Biochemist: The target is nucleoid-associated protein DSM19430T_32540: MRGMNDMLRQAQQMQRKMTELQDQLGTRTVEATSGGGMVAVVCNGKQDILSIKIDPAAVDPSDVDMLQDLVLTAINEAIRQSKAMVEKEMGAITGGMKIPGLF

The starting antibody Fv, numbered sequentially along each chain, is: VH: QVQLVQSGAEVKKPGASVKVSCKGSGYTFDDHNLHWVRQAPGQRLEWIGEIVVGTRRTYYNQKFKGRVTLTVDISASTAYMELSSLRSEDTAVYYCARQEMSESGDLFFDVWGQGTLVTVSS VL: DVVMTQSPLSLPVTPGEPASISCRSSQSLVNIQGLSRLNWYLQKPGQSPQLLIYGASNRFSGVPDRFSGSGSGTDFTLKISRVEAEDVGVYYCMQRRYLPLTFGQGTKVEIK

Structural biologist: Every structure and shift in binding here is a computed prediction, with nothing measured in the lab.

Biochemist: Should I expect heavy-chain L107→V to boost binding?

Structural biologist: No, expect a decline. This CDR-H3 leucine rests against target T33, and with valine the complex has no reliable predicted arrangement. The shorter side chain may not reach the threonine.

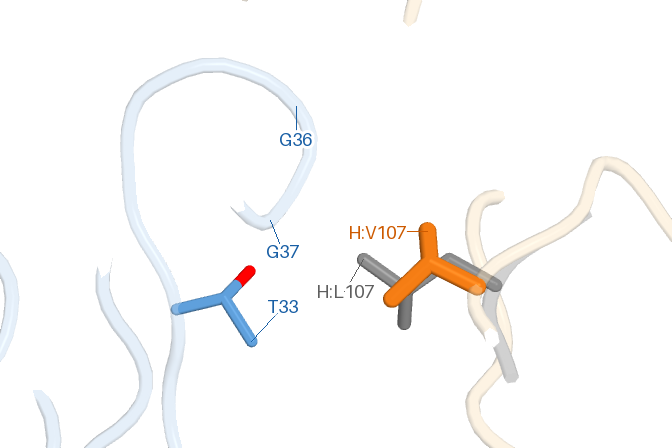
Heavy-chain L107→V, with the old side chain gray, the new one orange and target T33, G36 and G37 blue. In every panel, a dashed line is a polar contact in that particular model; the text counts only contacts that most of the models share.

Biochemist: Tighter or looser binding after heavy-chain E50→L?

Structural biologist: Much looser, by prediction. In CDR-H2, E50 lies against target G35 and hydrogen-bonds to the backbone of G35 and G36. Glycine loops offer mostly backbone, which a leucine side chain cannot hydrogen-bond to. That is probably why this mutant has no convincing fit.

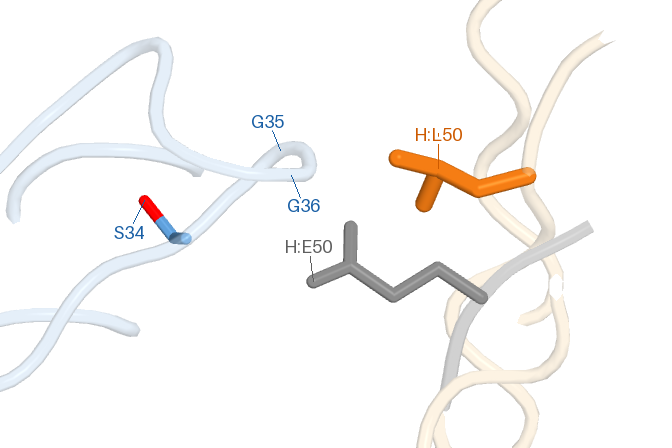
Heavy-chain E50→L beside target S34, G35 and G36.

Biochemist: Briefly: heavy-chain M101→Q and binding?

Structural biologist: It is predicted to impair it badly. The CDR-H3 methionine leans on target E31, while the mutant's placement is uncertain. Glutamine is similar in length, so its polarity may be the trouble.

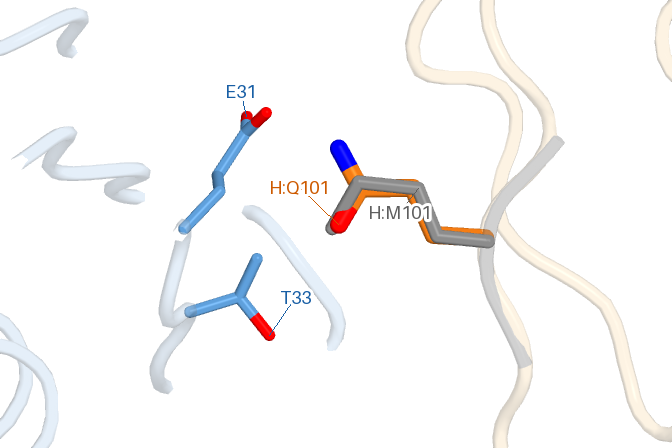
Heavy-chain M101→Q, overlaid on the earlier pose, with target E31 and T33.

Biochemist: Should heavy-chain D30→T go into the affinity-maturation round?

Structural biologist: No, it seems to undermine predicted binding. D30 in CDR-H1 holds target R80 through packing, a backbone hydrogen bond and a salt bridge. The mutant cannot be placed reliably, perhaps because neutral threonine gives up the charge pairing.

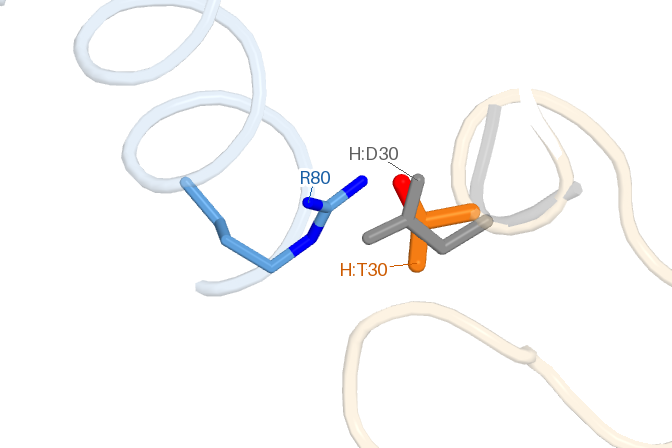
Heavy-chain D30→T, overlaid on the earlier pose, with target R80.

Biochemist: Should I expect a boost from heavy-chain R57→Y?

Structural biologist: No, expect a steep decline. This CDR-H2 arginine lies along D69 and T73 on a target helix and forms a salt bridge with D69. Tyrosine lacks the charge, which may explain why no dependable arrangement emerges.

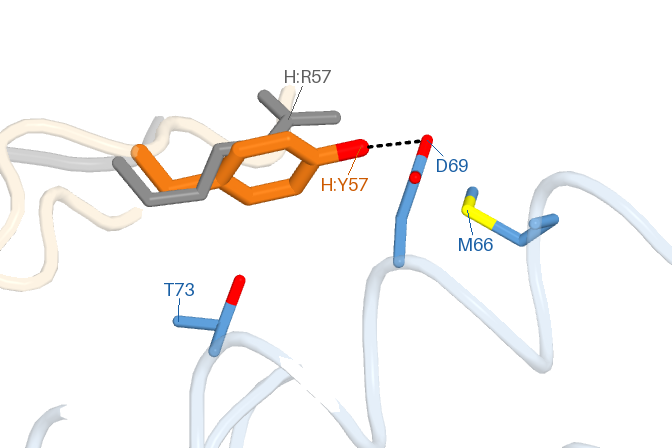
Heavy-chain R57→Y near target M66, D69 and T73.

Biochemist: Tighter or looser after light-chain Y98→Q?

Structural biologist: Tighter, as modelled, so this mutant becomes the running best. Both residues touch target A57 from CDR-L3. The ring appears dispensable, but the contacts don't explain the gain.

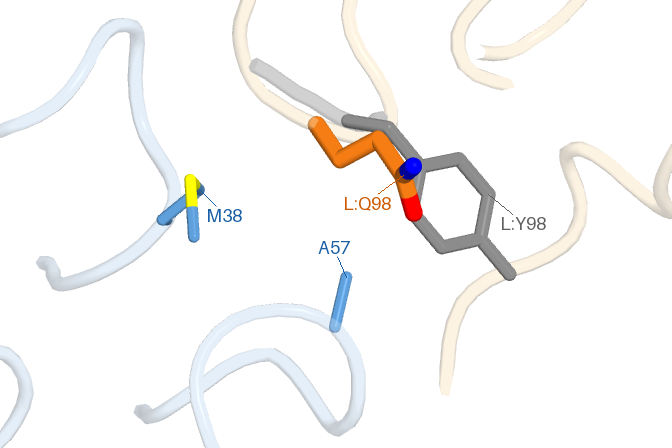
Light-chain Y98→Q beside target M38 and A57.

Biochemist: Briefly, what does heavy-chain L107→N do to binding?

Structural biologist: It severely impairs it in the prediction. Leucine's contact with target T33 gives way to an uncertain complex. Since both valine and polar asparagine fall short, the position seems to need reach as well as hydrophobicity.

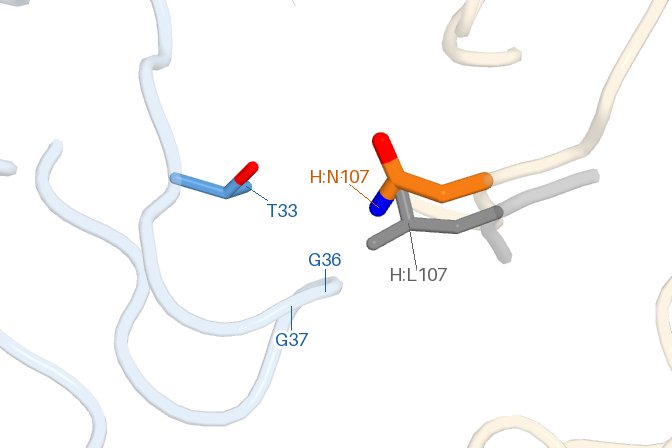
Heavy-chain L107→N with target T33, G36 and G37.

Biochemist: Does light-chain R96→M belong in the maturation round?

Structural biologist: Yes, predicted binding rises sharply, and it joins light-chain Q98 in the running best. The CDR-L3 arginine only grazes target G36 and G37, and methionine just brushes G36. Light-chain R97 gains packing against target D55, while light-chain R37 loses its salt bridge to D55 and light-chain I32 leaves target P56. These trades don't obviously explain so large a gain, but removing a charge with no partner on the target may help.

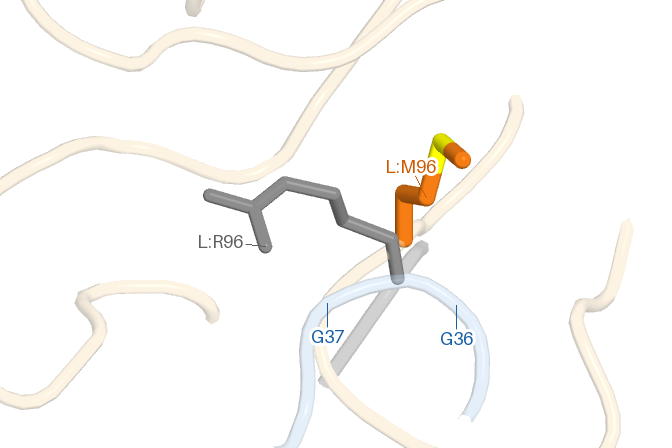
Light-chain R96→M beside target G36 and G37.

Biochemist: On this background, should I expect heavy-chain R57→Y to boost binding?

Structural biologist: No, again expect a large decline. Tyrosine keeps the contact with target T73 but loses both the packing and the salt bridge at D69, which suggests that D69 is the partner that matters.

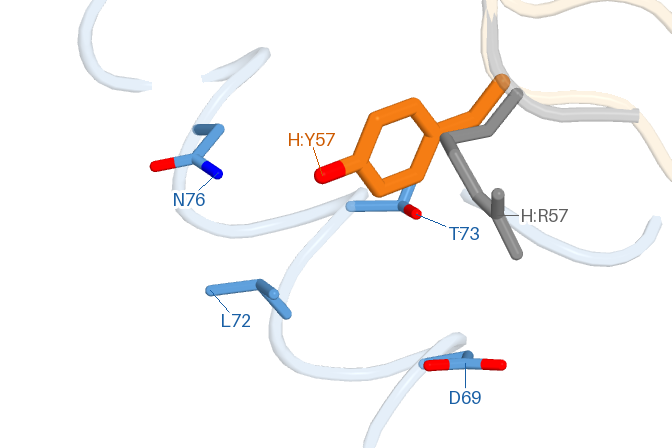
Heavy-chain R57→Y with target D69, L72, T73 and N76.

Biochemist: Tighter or looser with light-chain L99→M?

Structural biologist: Neither, really, in the prediction, so leucine stays. Both CDR-L3 side chains nestle against target G35 and M38, and heavy-chain Y59 adds a contact with target D69. A similarly sized hydrophobic residue seems to do the same job.

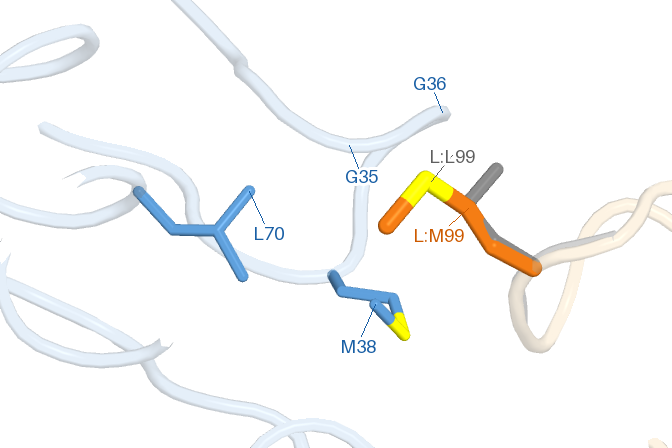
Light-chain L99→M among target G35, G36, M38 and L70.

Biochemist: Briefly: heavy-chain M101→V?

Structural biologist: It impairs computed binding. Valine still touches target E31, so no lost contact explains it. Taken with the glutamine mutant, this suggests a preference for a side chain both long and nonpolar.

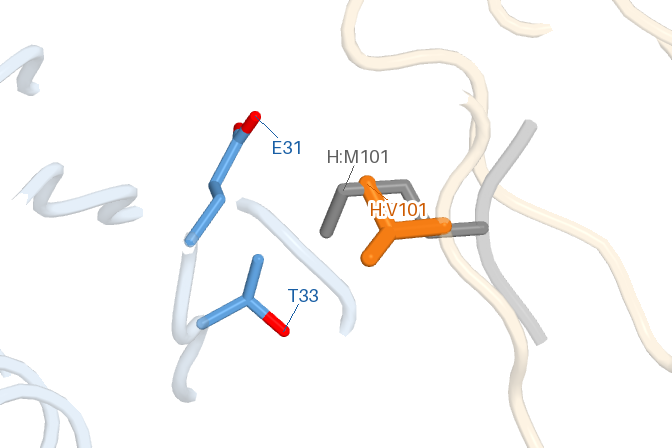
Heavy-chain M101→V beside target E31 and T33.

Biochemist: Should light-chain L99→S go into the maturation round?

Structural biologist: No, it seems to undermine modelled binding severely. Leucine covers target G35 and M38, whereas the mutant finds no trustworthy placement. Serine is probably too small and polar for that patch.

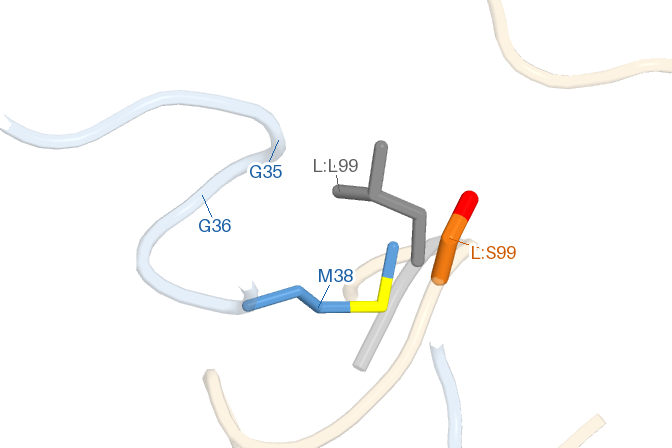
Light-chain L99→S, overlaid on the earlier pose, with target G35, G36 and M38.

Biochemist: Should I expect light-chain L99→E to boost binding?

Structural biologist: No, expect a sharp drop. The antibody docks differently: glutamate leaves target G35 and M38 for T27 and R28, with a backbone-to-backbone hydrogen bond to T27. The original patch probably tolerates a charge poorly, and new contacts in a shifted complex need not mean a better fit.

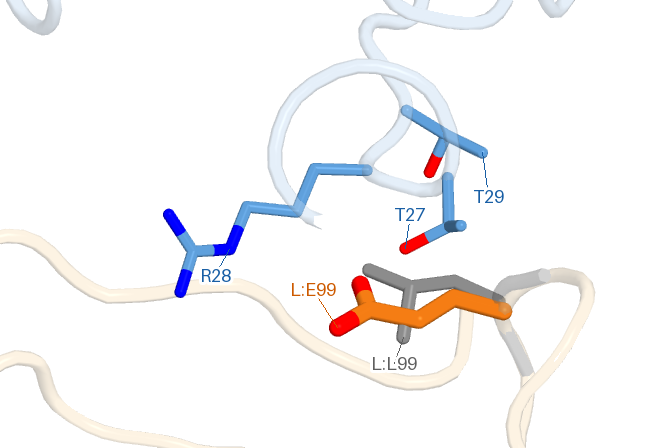
Light-chain L99→E, with the old binder overlaid on the new pose, near target T27, R28 and T29.

Biochemist: Tighter or looser after heavy-chain R57→K?

Structural biologist: Neither, as computed, and the running best keeps arginine. Lysine no longer packs against target D69 but preserves that salt bridge and the T73 contact. Set against tyrosine, it points to positive charge as the key feature.

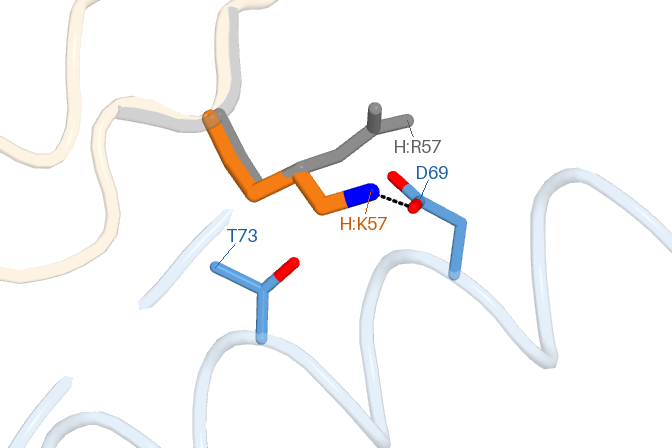
Heavy-chain R57→K with target D69 and T73.

Biochemist: Briefly: heavy-chain Q99→R and binding?

Structural biologist: A large predicted impairment. Either residue hydrogen-bonds to target T33 from CDR-H3, but with arginine, heavy-chain E50 loses its hydrogen bond and packing at target G35, and heavy-chain L107 comes off T33. The bulkier, charged side chain seems to disturb its neighbours.

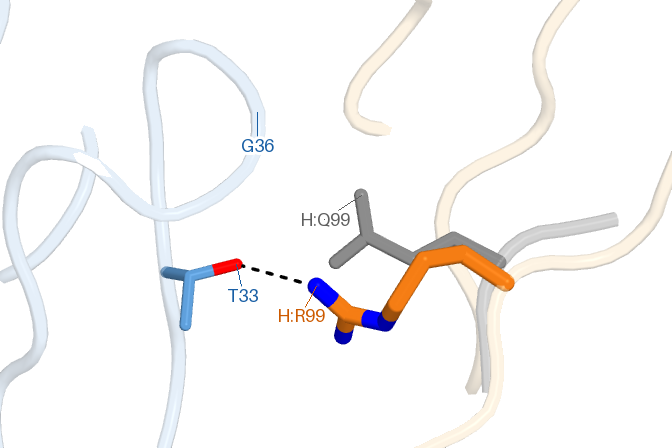
Heavy-chain Q99→R beside target T33 and G36.

Biochemist: Should heavy-chain T55→V go into the maturation round?

Structural biologist: Yes, it seems to boost predicted binding, and the running best takes the change. Like threonine, this CDR-H2 valine sits against N76 and E77 on the target helix. Heavy-chain Y59 gains packing with target D69, although heavy-chain D31 comes near the like-charged target E77. Swapping a hydroxyl for a methyl may suit a spot used for packing.

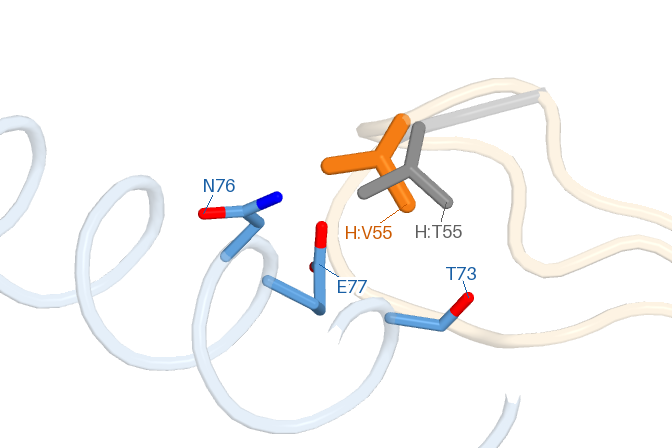
Heavy-chain T55→V with target T73, N76 and E77.

Biochemist: Which design ranks best overall?

Structural biologist: The one with light-chain Y98→Q + light-chain R96→M + heavy-chain T55→V. Its predicted binding is far better than the start's, and its interface is modelled with confidence: VH: QVQLVQSGAEVKKPGASVKVSCKGSGYTFDDHNLHWVRQAPGQRLEWIGEIVVGVRRTYYNQKFKGRVTLTVDISASTAYMELSSLRSEDTAVYYCARQEMSESGDLFFDVWGQGTLVTVSS VL: DVVMTQSPLSLPVTPGEPASISCRSSQSLVNIQGLSRLNWYLQKPGQSPQLLIYGASNRFSGVPDRFSGSGSGTDFTLKISRVEAEDVGVYYCMQMRQLPLTFGQGTKVEIK

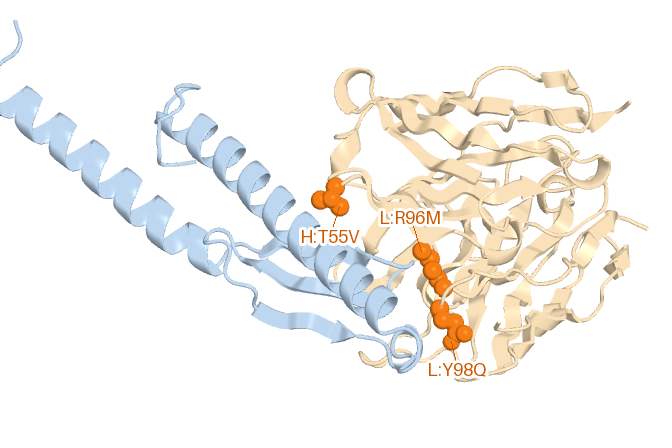
The whole final complex, with the target pale blue, the binder pale orange and side chains that differ from the start as orange spheres.

Biochemist: So what does this target want from a binder?

Structural biologist: On the target's helical face, the predictions favor complementary charges: aspartate at heavy-chain 30 for R80, and arginine or lysine at heavy-chain 57 for D69. They also prefer valine to threonine at heavy-chain 55. Heavy-chain Y59 makes extensive contact there, though no mutant tests it.

Along the target's strand and glycine loop, they favor hydrogen bonds from heavy-chain E50 and Q99, flanked by sizeable nonpolar side chains: heavy-chain M101 and L107, and leucine or methionine at light-chain 99. Nearby, they prefer methionine to arginine at light-chain 96, and glutamine to tyrosine at light-chain 98.

They argue against removing the paired charges or the bonds to the loop's backbone, shortening the long nonpolar side chains or making them polar, and putting arginine at heavy-chain 99.